Q: The target is a DUF6314 domain-containing protein from Alphaproteobacteria: MSVLDRFEGRWALKRDIFDLDSNWTGKLVGEAVFRRVGDWLELNERGTLKFAGLQAMEATRRYLWTSRDGLIDVHFDDERFFHRFDPSLPVAEASHLCEADLYDVRYVFDDADHWRAEWRVVGPRKDYRMVSRHSR

The starting nanobody, numbered sequentially, is: QVQLQESGGGLVQAGGSLRLSCAASGFTLVKYNMGWYRQAPGKEREFVAAIFSDGLRFYADSVKGRFTISRDNAKNTVYLQMNSLKPEDTAVYYCAASTTRFGREWDYWGQGTQVTVSS

Modelled complex:
Amino acid sequence: MSVLDRFEGRWALKRDIFDLDSNWTGKLVGEAVFRRVGDWLELNERGTLKFAGLQAMEATRRYLWTSRDGLIDVHFDDERFFHRFDPSLPVAEASHLCEADLYDVRYVFDDADHWRAEWRVVGPRKDYRMVSRHSR
Amino acid sequence: QVQLQESGGGLVQAGGSLRLSCAASGFTLVKYNMGWYRQAPGKEREFVAAIFSDGLRFYADSVKGRFTISRDNAKNTVYLQMNSLKPEDTAVYYCAASTTRFGREWDYWGQGTQVTVSS
């Protein structure tokens, strides 16, 4: 049994975005679909994003997940390594430093069907938070 | 010095496809949010699509399902694949770049490439 198995399938996705640099806020309503593709668990997100005062947009994102020694490795869609977390913890923390940009995430697993990723991204030209809530 | 150069524009029949490229020089593309805008004669420049450094992609409602933005970091190039083209897609298409995007103006712009869709 792979630690990836619990994520496979379709999840309702609700995301709150708060850009602290511009005081912009946005909400996404959509879905996250995890599907096996070779040795990867492919995450595809799709939804409608609305920023206050702006017309709605379609938003998508793709990550590639794999497992090693009971941990999950998350990669960007071009297969570059992003971060690693322990899915066995009720709260798993990870960080990724990309030059001067620091990506901090907390994965919170409320139960088998409800979990969220809480992001803070800070750099010389970036300062935003995102909370991605997954349910099924 | 930062430069963005669009290419791939041209004349295409309605229902056809075209791929635009935006080659970047003077910086490494992977750290930037990149976008495409378009401007038809007598109209304001409008948002088409964007790809952020963290992999988020955004599309205007008028092009969703038809246009796809992508990037190739090794070639320092952003692409706009345009399928199912309509006459109302006729415009000059501009590539743009910024390191800060949410709620912000774009820092750099290309000179544009003309796309003309005939019926």

A: All structures and binding outcomes here are computed predictions, with no measurements behind them.

Q: The first step is Thr99Ala in CDR3, where the threonine rests against target Arg125. What happens?

A: Predicted binding is unchanged, so the start remains the current lead. Alanine still meets Arg125, suggesting that the hydroxyl is dispensable. Binder Lys31 gains a backbone hydrogen bond to target Lys126, and binder Arg101 reaches target Tyr128.

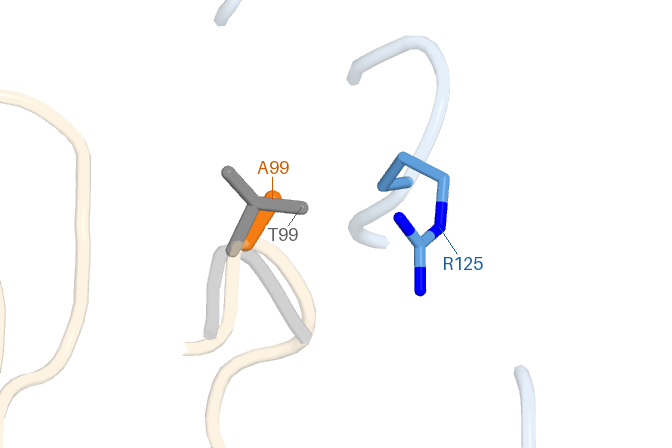
Thr99Ala beside target Arg125, with the old side chain gray, the new one orange and target residues blue. Here and below, any dashes link polar atoms that lie close in one sampled model; only those that persist from model to model count as bonds in the text.

Q: In CDR2, Ser53 hydrogen-bonds to target Lys126. What does Ser53Pro do?

A: It is predicted to improve binding and is carried forward. Proline only grazes Lys126, while binder Arg101 settles against target Tyr128 and binder Tyr59 loses its packing with target Glu58. These contacts don't explain the gain; proline may steady the loop by restricting its backbone.

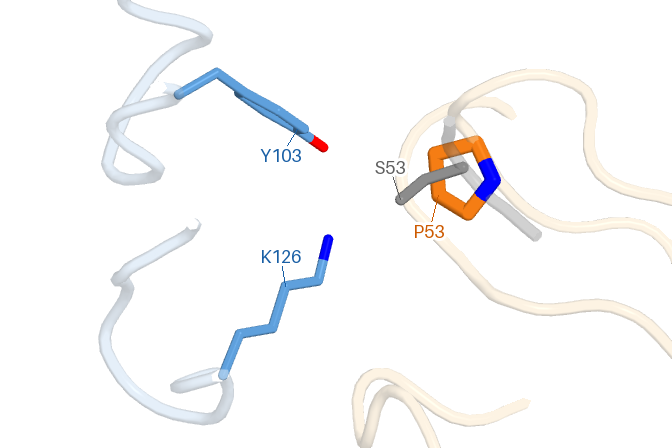
Ser53Pro with target Tyr103 and Lys126.

Q: What about Arg57Tyr? This CDR2 arginine pairs its backbone with target Thr60 and forms a salt bridge with target Asp77.

A: Predicted binding is reduced, so Arg57 stays. Tyrosine keeps the backbone pairing but offers Asp77 only a neutral hydrogen bond, and binder Asp54 loses a salt bridge with target Arg61. Charge pairing probably matters here.

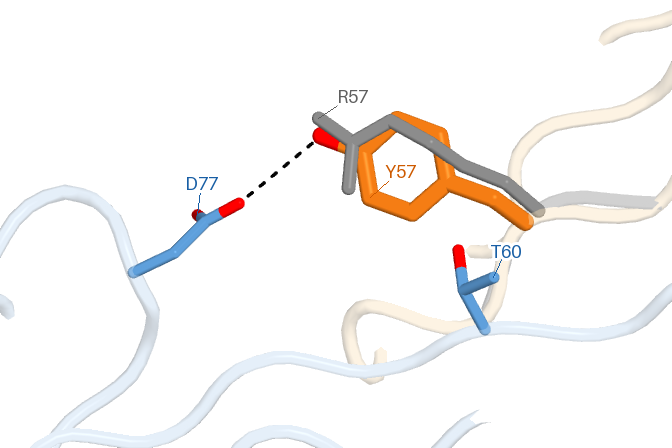
Arg57Tyr with target Thr60 and Asp77.

Q: Arg101 in CDR3 lies against target Tyr128 and hydrogen-bonds to it. How does Arg101Ser fare?

A: Predicted binding is greatly improved, making this the current lead. Serine hydrogen-bonds to the target's Asp19 and Asp127 backbone and touches its Lys126. The backbone of binder Phe102 also bonds to Asp19, although binder Thr99 loses its packing with target Arg125. A small polar residue likely lets the loop sit closer.

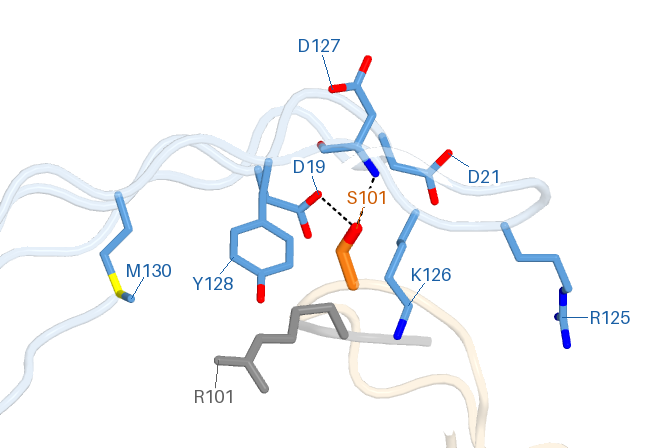
Arg101Ser among target Asp19, Lys126, Asp127 and Tyr128.

Q: Next is Lys31Tyr/Phe58Leu. Lys31 in CDR1 forms a salt bridge with target Glu99, and Phe58 in CDR2 covers target Leu49, Met57 and Ala59.

A: The pair is predicted to be helpful, and both edits join the current lead. Tyrosine lies against target Cys98 and Glu99, while leucine covers the same nonpolar patch as phenylalanine. Binder Phe47, Asn73 and Glu105 gain contacts with target Met57, Asp78 and Arg125, respectively, while binder Leu56 and Thr99 lose some. The interface may settle differently overall, and neither edit can take the credit alone.

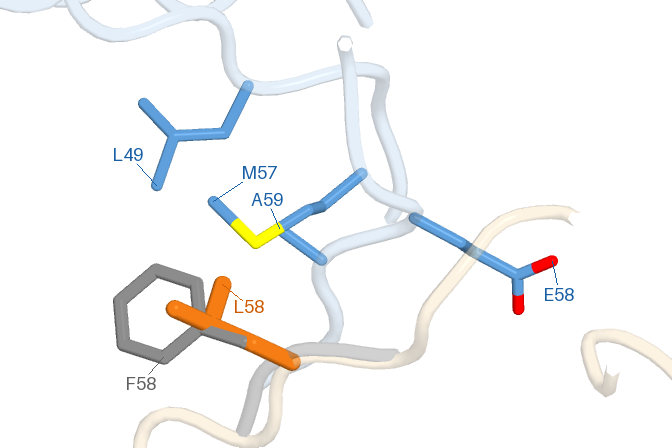
Phe58Leu with target Leu49, Met57 and Ala59.

Q: And Thr28Ala/Phe102Tyr? Thr28 in CDR1 has no lasting target contact, while Phe102 in CDR3 nestles among target Ile17, Trp24, Phe51 and Tyr128.

A: Predicted binding is unchanged, and neither edit is kept. Ala28 finds no steady partner, and tyrosine retains those neighbors except Trp24. Binder Leu56 and Ser101 pick up target Arg61 and Tyr128, respectively, which may compensate.

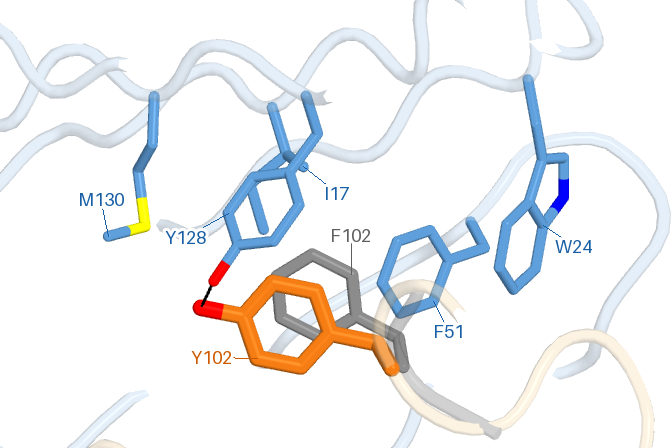
Phe102Tyr with target Ile17, Trp24, Phe51 and Tyr128.

Q: Binder Tyr31 touches target Cys98 and Glu99, and Leu56 in CDR2 just brushes target Ala59, Thr60 and Arg61. What comes of Tyr31Asn/Leu56Met?

A: It is predicted to be harmless, and the current lead stands. Asparagine keeps Glu99, and methionine reaches target Leu49. Binder Val30 and Phe102 add packing while binder Asn73 loses its hydrogen bond, so the changes may cancel.

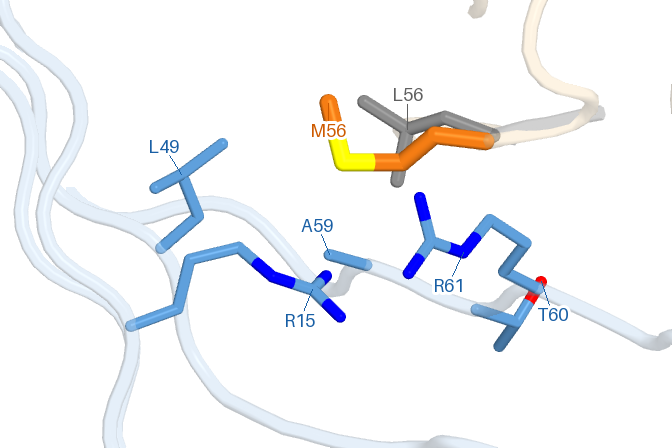
Leu56Met with target Leu49, Ala59, Thr60 and Arg61.

Q: Arg104 in CDR3 leans on target Trp24. What does Arg104Ile do?

A: It leaves predicted binding about the same and is not adopted. Isoleucine also meets Trp24, suggesting that this contact needs no positive charge.

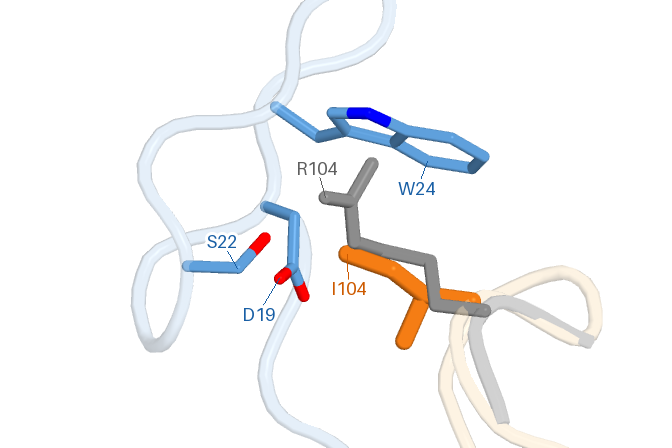
Arg104Ile with target Asp19, Ser22 and Trp24.

Q: How about Leu56Val, given the leucine's light touch on target Ala59 through Arg61?

A: Predicted binding is unchanged, so leucine stays. Valine sits against Arg61, but that contact seems to add little.

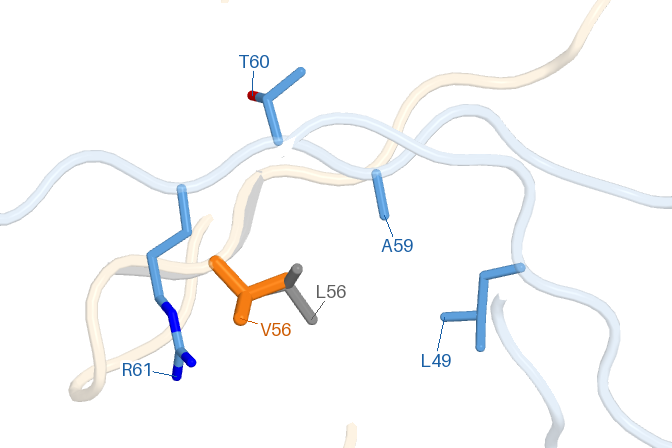
Leu56Val with target Ala59, Thr60 and Arg61.

Q: Ser101Thr/Phe102Leu changes the serine bonded to target Asp19 and the ring among target Ile17, Trp24, Phe51 and Tyr128. What follows?

A: The edits are predicted to be harmless together, though neither is kept. Threonine preserves the Asp19 bond and touches Tyr128, while leucine holds only Ile17 and Phe51. A small hydroxyl-bearing residue beside a hydrophobic one appears sufficient.

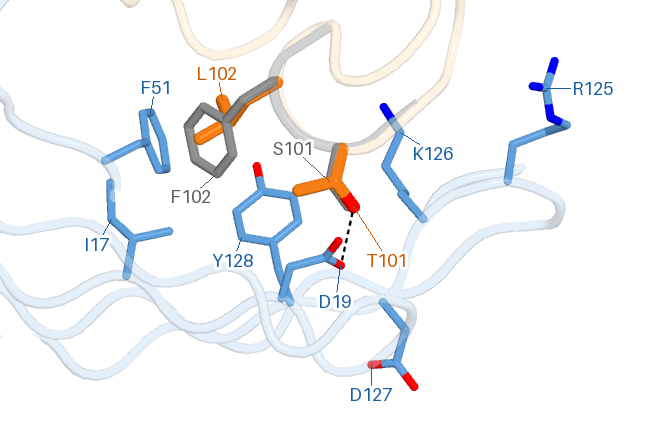
Ser101Thr/Phe102Leu with target Ile17, Asp19, Phe51 and Tyr128.

Q: Tyr31Phe removes the hydroxyl from the ring against target Cys98 and Glu99. Does it matter?

A: Predicted binding holds level, and Tyr31 remains. Phenylalanine makes the same contacts, so the hydroxyl probably contributes little.

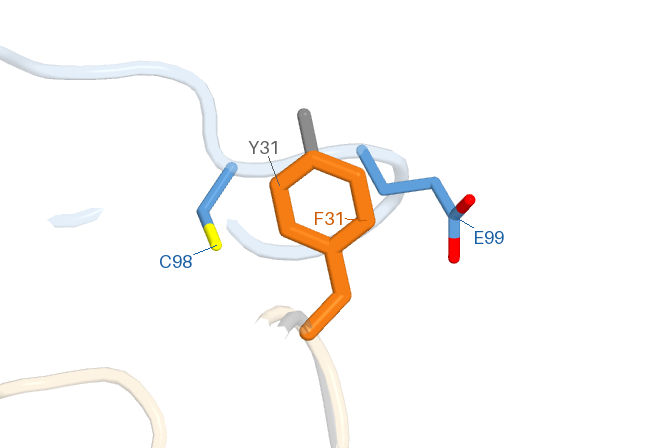
Tyr31Phe with target Cys98 and Glu99.

Q: What of Thr28Pro/Leu29Val, at CDR1 positions that don't consistently reach the target?

A: Predicted binding is unchanged, as is the current lead. Proline just skims target Glu99 and valine has no steady partner, which suggests both lie outside the main interface.

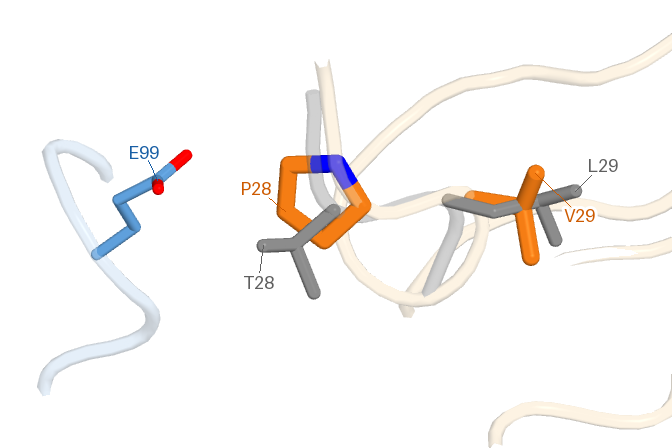
Thr28Pro/Leu29Val with target Glu99.

Q: Tyr31Arg puts a charge where the ring meets target Cys98 and Glu99. What is the result?

A: It is predicted to be neutral and is not kept. Arginine touches Glu99 and forms a salt bridge with target Asp101. Binder Thr28 bonds to Glu99, and binder Val30 meets both Cys98 and Glu99. These gains may simply replace what the ring provides.

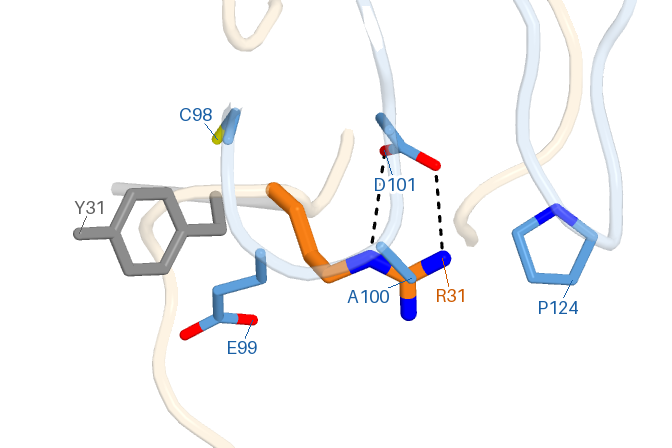
Tyr31Arg with target Cys98, Glu99 and Asp101.

Q: And Tyr59Asn/Phe102Tyr? Tyr59 in CDR2 pairs backbones with target Glu58, and Phe102 contacts target Ile17, Trp24, Phe51 and Tyr128.

A: Predicted binding is about the same, so the current lead stands. Asparagine keeps the backbone bond, which likely depends little on the side chain. Tyr102 trades target Trp24 for Met130, and binder Leu56 and Ser101 again add packing.

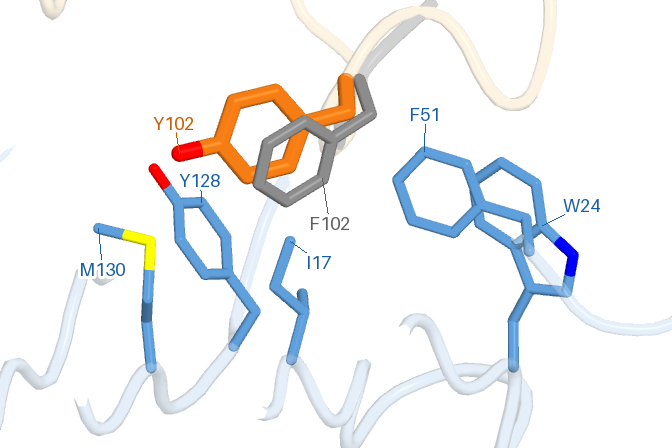
Phe102Tyr with target Ile17, Trp24, Phe51, Tyr128 and Met130.

Q: Leu56Ile reshapes the side chain that grazes target Ala59 through Arg61. How does it do?

A: It is predicted to be harmless but is not adopted. Isoleucine contacts target Arg61 and Met130, and binder Ser101 meets target Tyr128. Position 56 seems indifferent among the nonpolar residues tried.

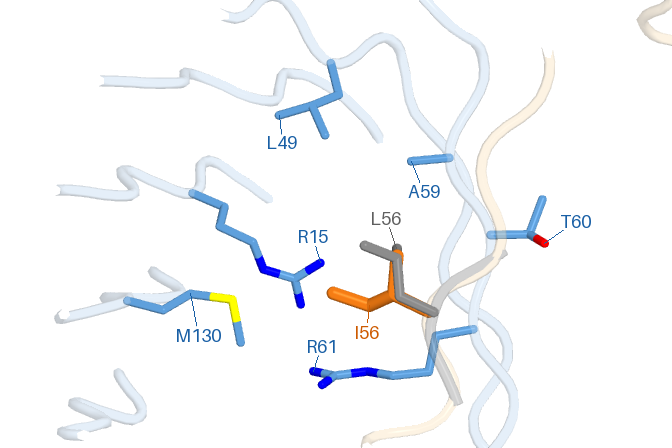
Leu56Ile with target Ala59, Thr60, Arg61 and Met130.

Q: Binder Thr99 now only brushes target Arg125 and Lys126. What does Thr99Val give?

A: Predicted binding is unchanged, and threonine stays. Valine rests against Arg125, as alanine does, and that packing apparently counts for little.

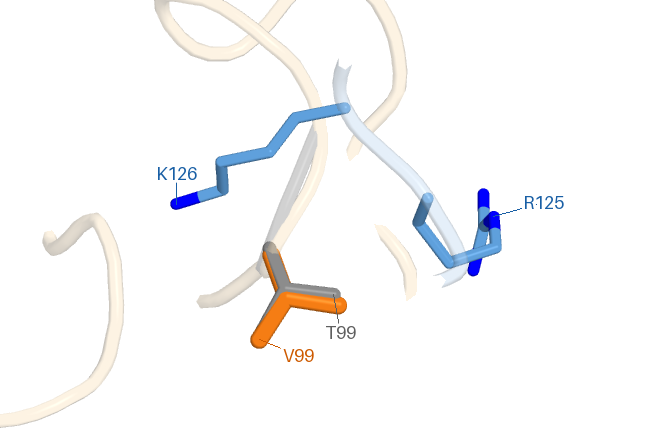
Thr99Val with target Arg125 and Lys126.

Q: What happens with Arg104Gln, where the arginine lies against target Trp24?

A: The edit is predicted to be neutral and is left out. Glutamine keeps Trp24 and adds hydrogen bonds to target Asp19 and Ser22, which may only repay the cost of displacing water.

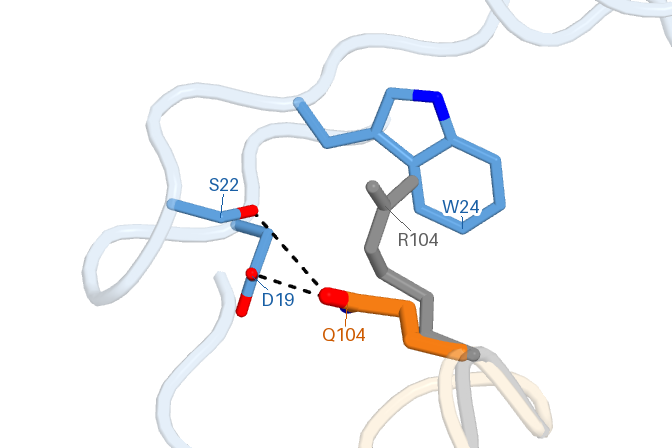
Arg104Gln with target Asp19, Ser22 and Trp24.

Q: Phe102Leu/Glu105Thr alters the ring among target Ile17, Trp24, Phe51 and Tyr128, and a CDR3 salt bridge with target Arg125. How does it fare?

A: Predicted binding is unchanged, and neither edit is kept. Leucine swaps target Trp24 for Met130. Threonine hardly reaches Arg125, and binder Thr100 loses it too. Binder Ser101 gains contacts with target Tyr128 and the Asp127 backbone, possibly offsetting those losses.

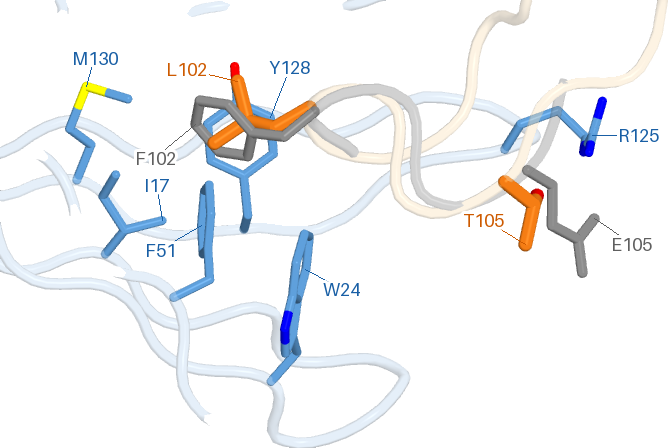
Phe102Leu/Glu105Thr with target Ile17, Phe51, Arg125, Tyr128 and Met130.

Q: Which design ranks best overall?

A: The one carrying Lys31Tyr/Ser53Pro/Phe58Leu/Arg101Ser. Its predicted binding is greatly improved over the start, and its interface is modelled with confidence: QVQLQESGGGLVQAGGSLRLSCAASGFTLVYYNMGWYRQAPGKEREFVAAIFPDGLRLYADSVKGRFTISRDNAKNTVYLQMNSLKPEDTAVYYCAASTTSFGREWDYWGQGTQVTVSS

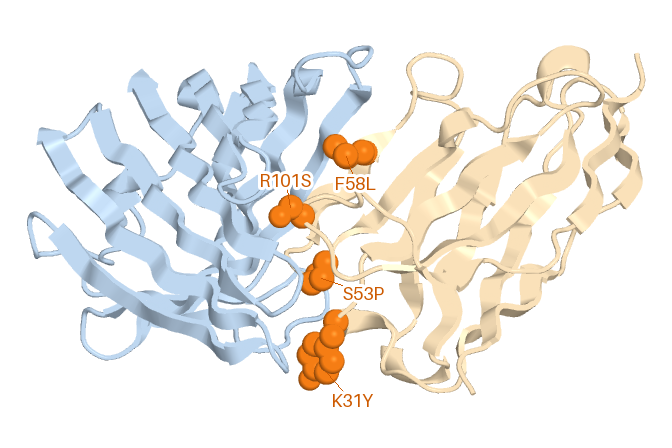
The final complex, with the target pale blue, the binder pale orange and side chains that differ from the start as orange spheres.

Q: So what does this target want from a binder?

A: In CDR3, the predictions favor a small hydrogen-bonding residue at 101, facing target Asp19. Beside it, they favor a largely hydrophobic residue at 102 against target Ile17 and Phe51, with tyrosine and leucine matching phenylalanine in paired edits.

In CDR2, they favor proline at 53, backbone pairing with target Glu58 and Thr60, and salt bridges from binder Asp54 and Arg57 to target Arg61 and Asp77. Binder Leu58, on the target's nonpolar Leu49, Met57 and Ala59, is favored together with binder Tyr31, although phenylalanine or arginine serves equally at 31.

Binder positions 28, 29, 56, 59, 99, 104 and 105 tolerate the edits tried, and extra contacts there bring no predicted gain. The choices to avoid are a bulky arginine at 101 and tyrosine in place of the charged Arg57.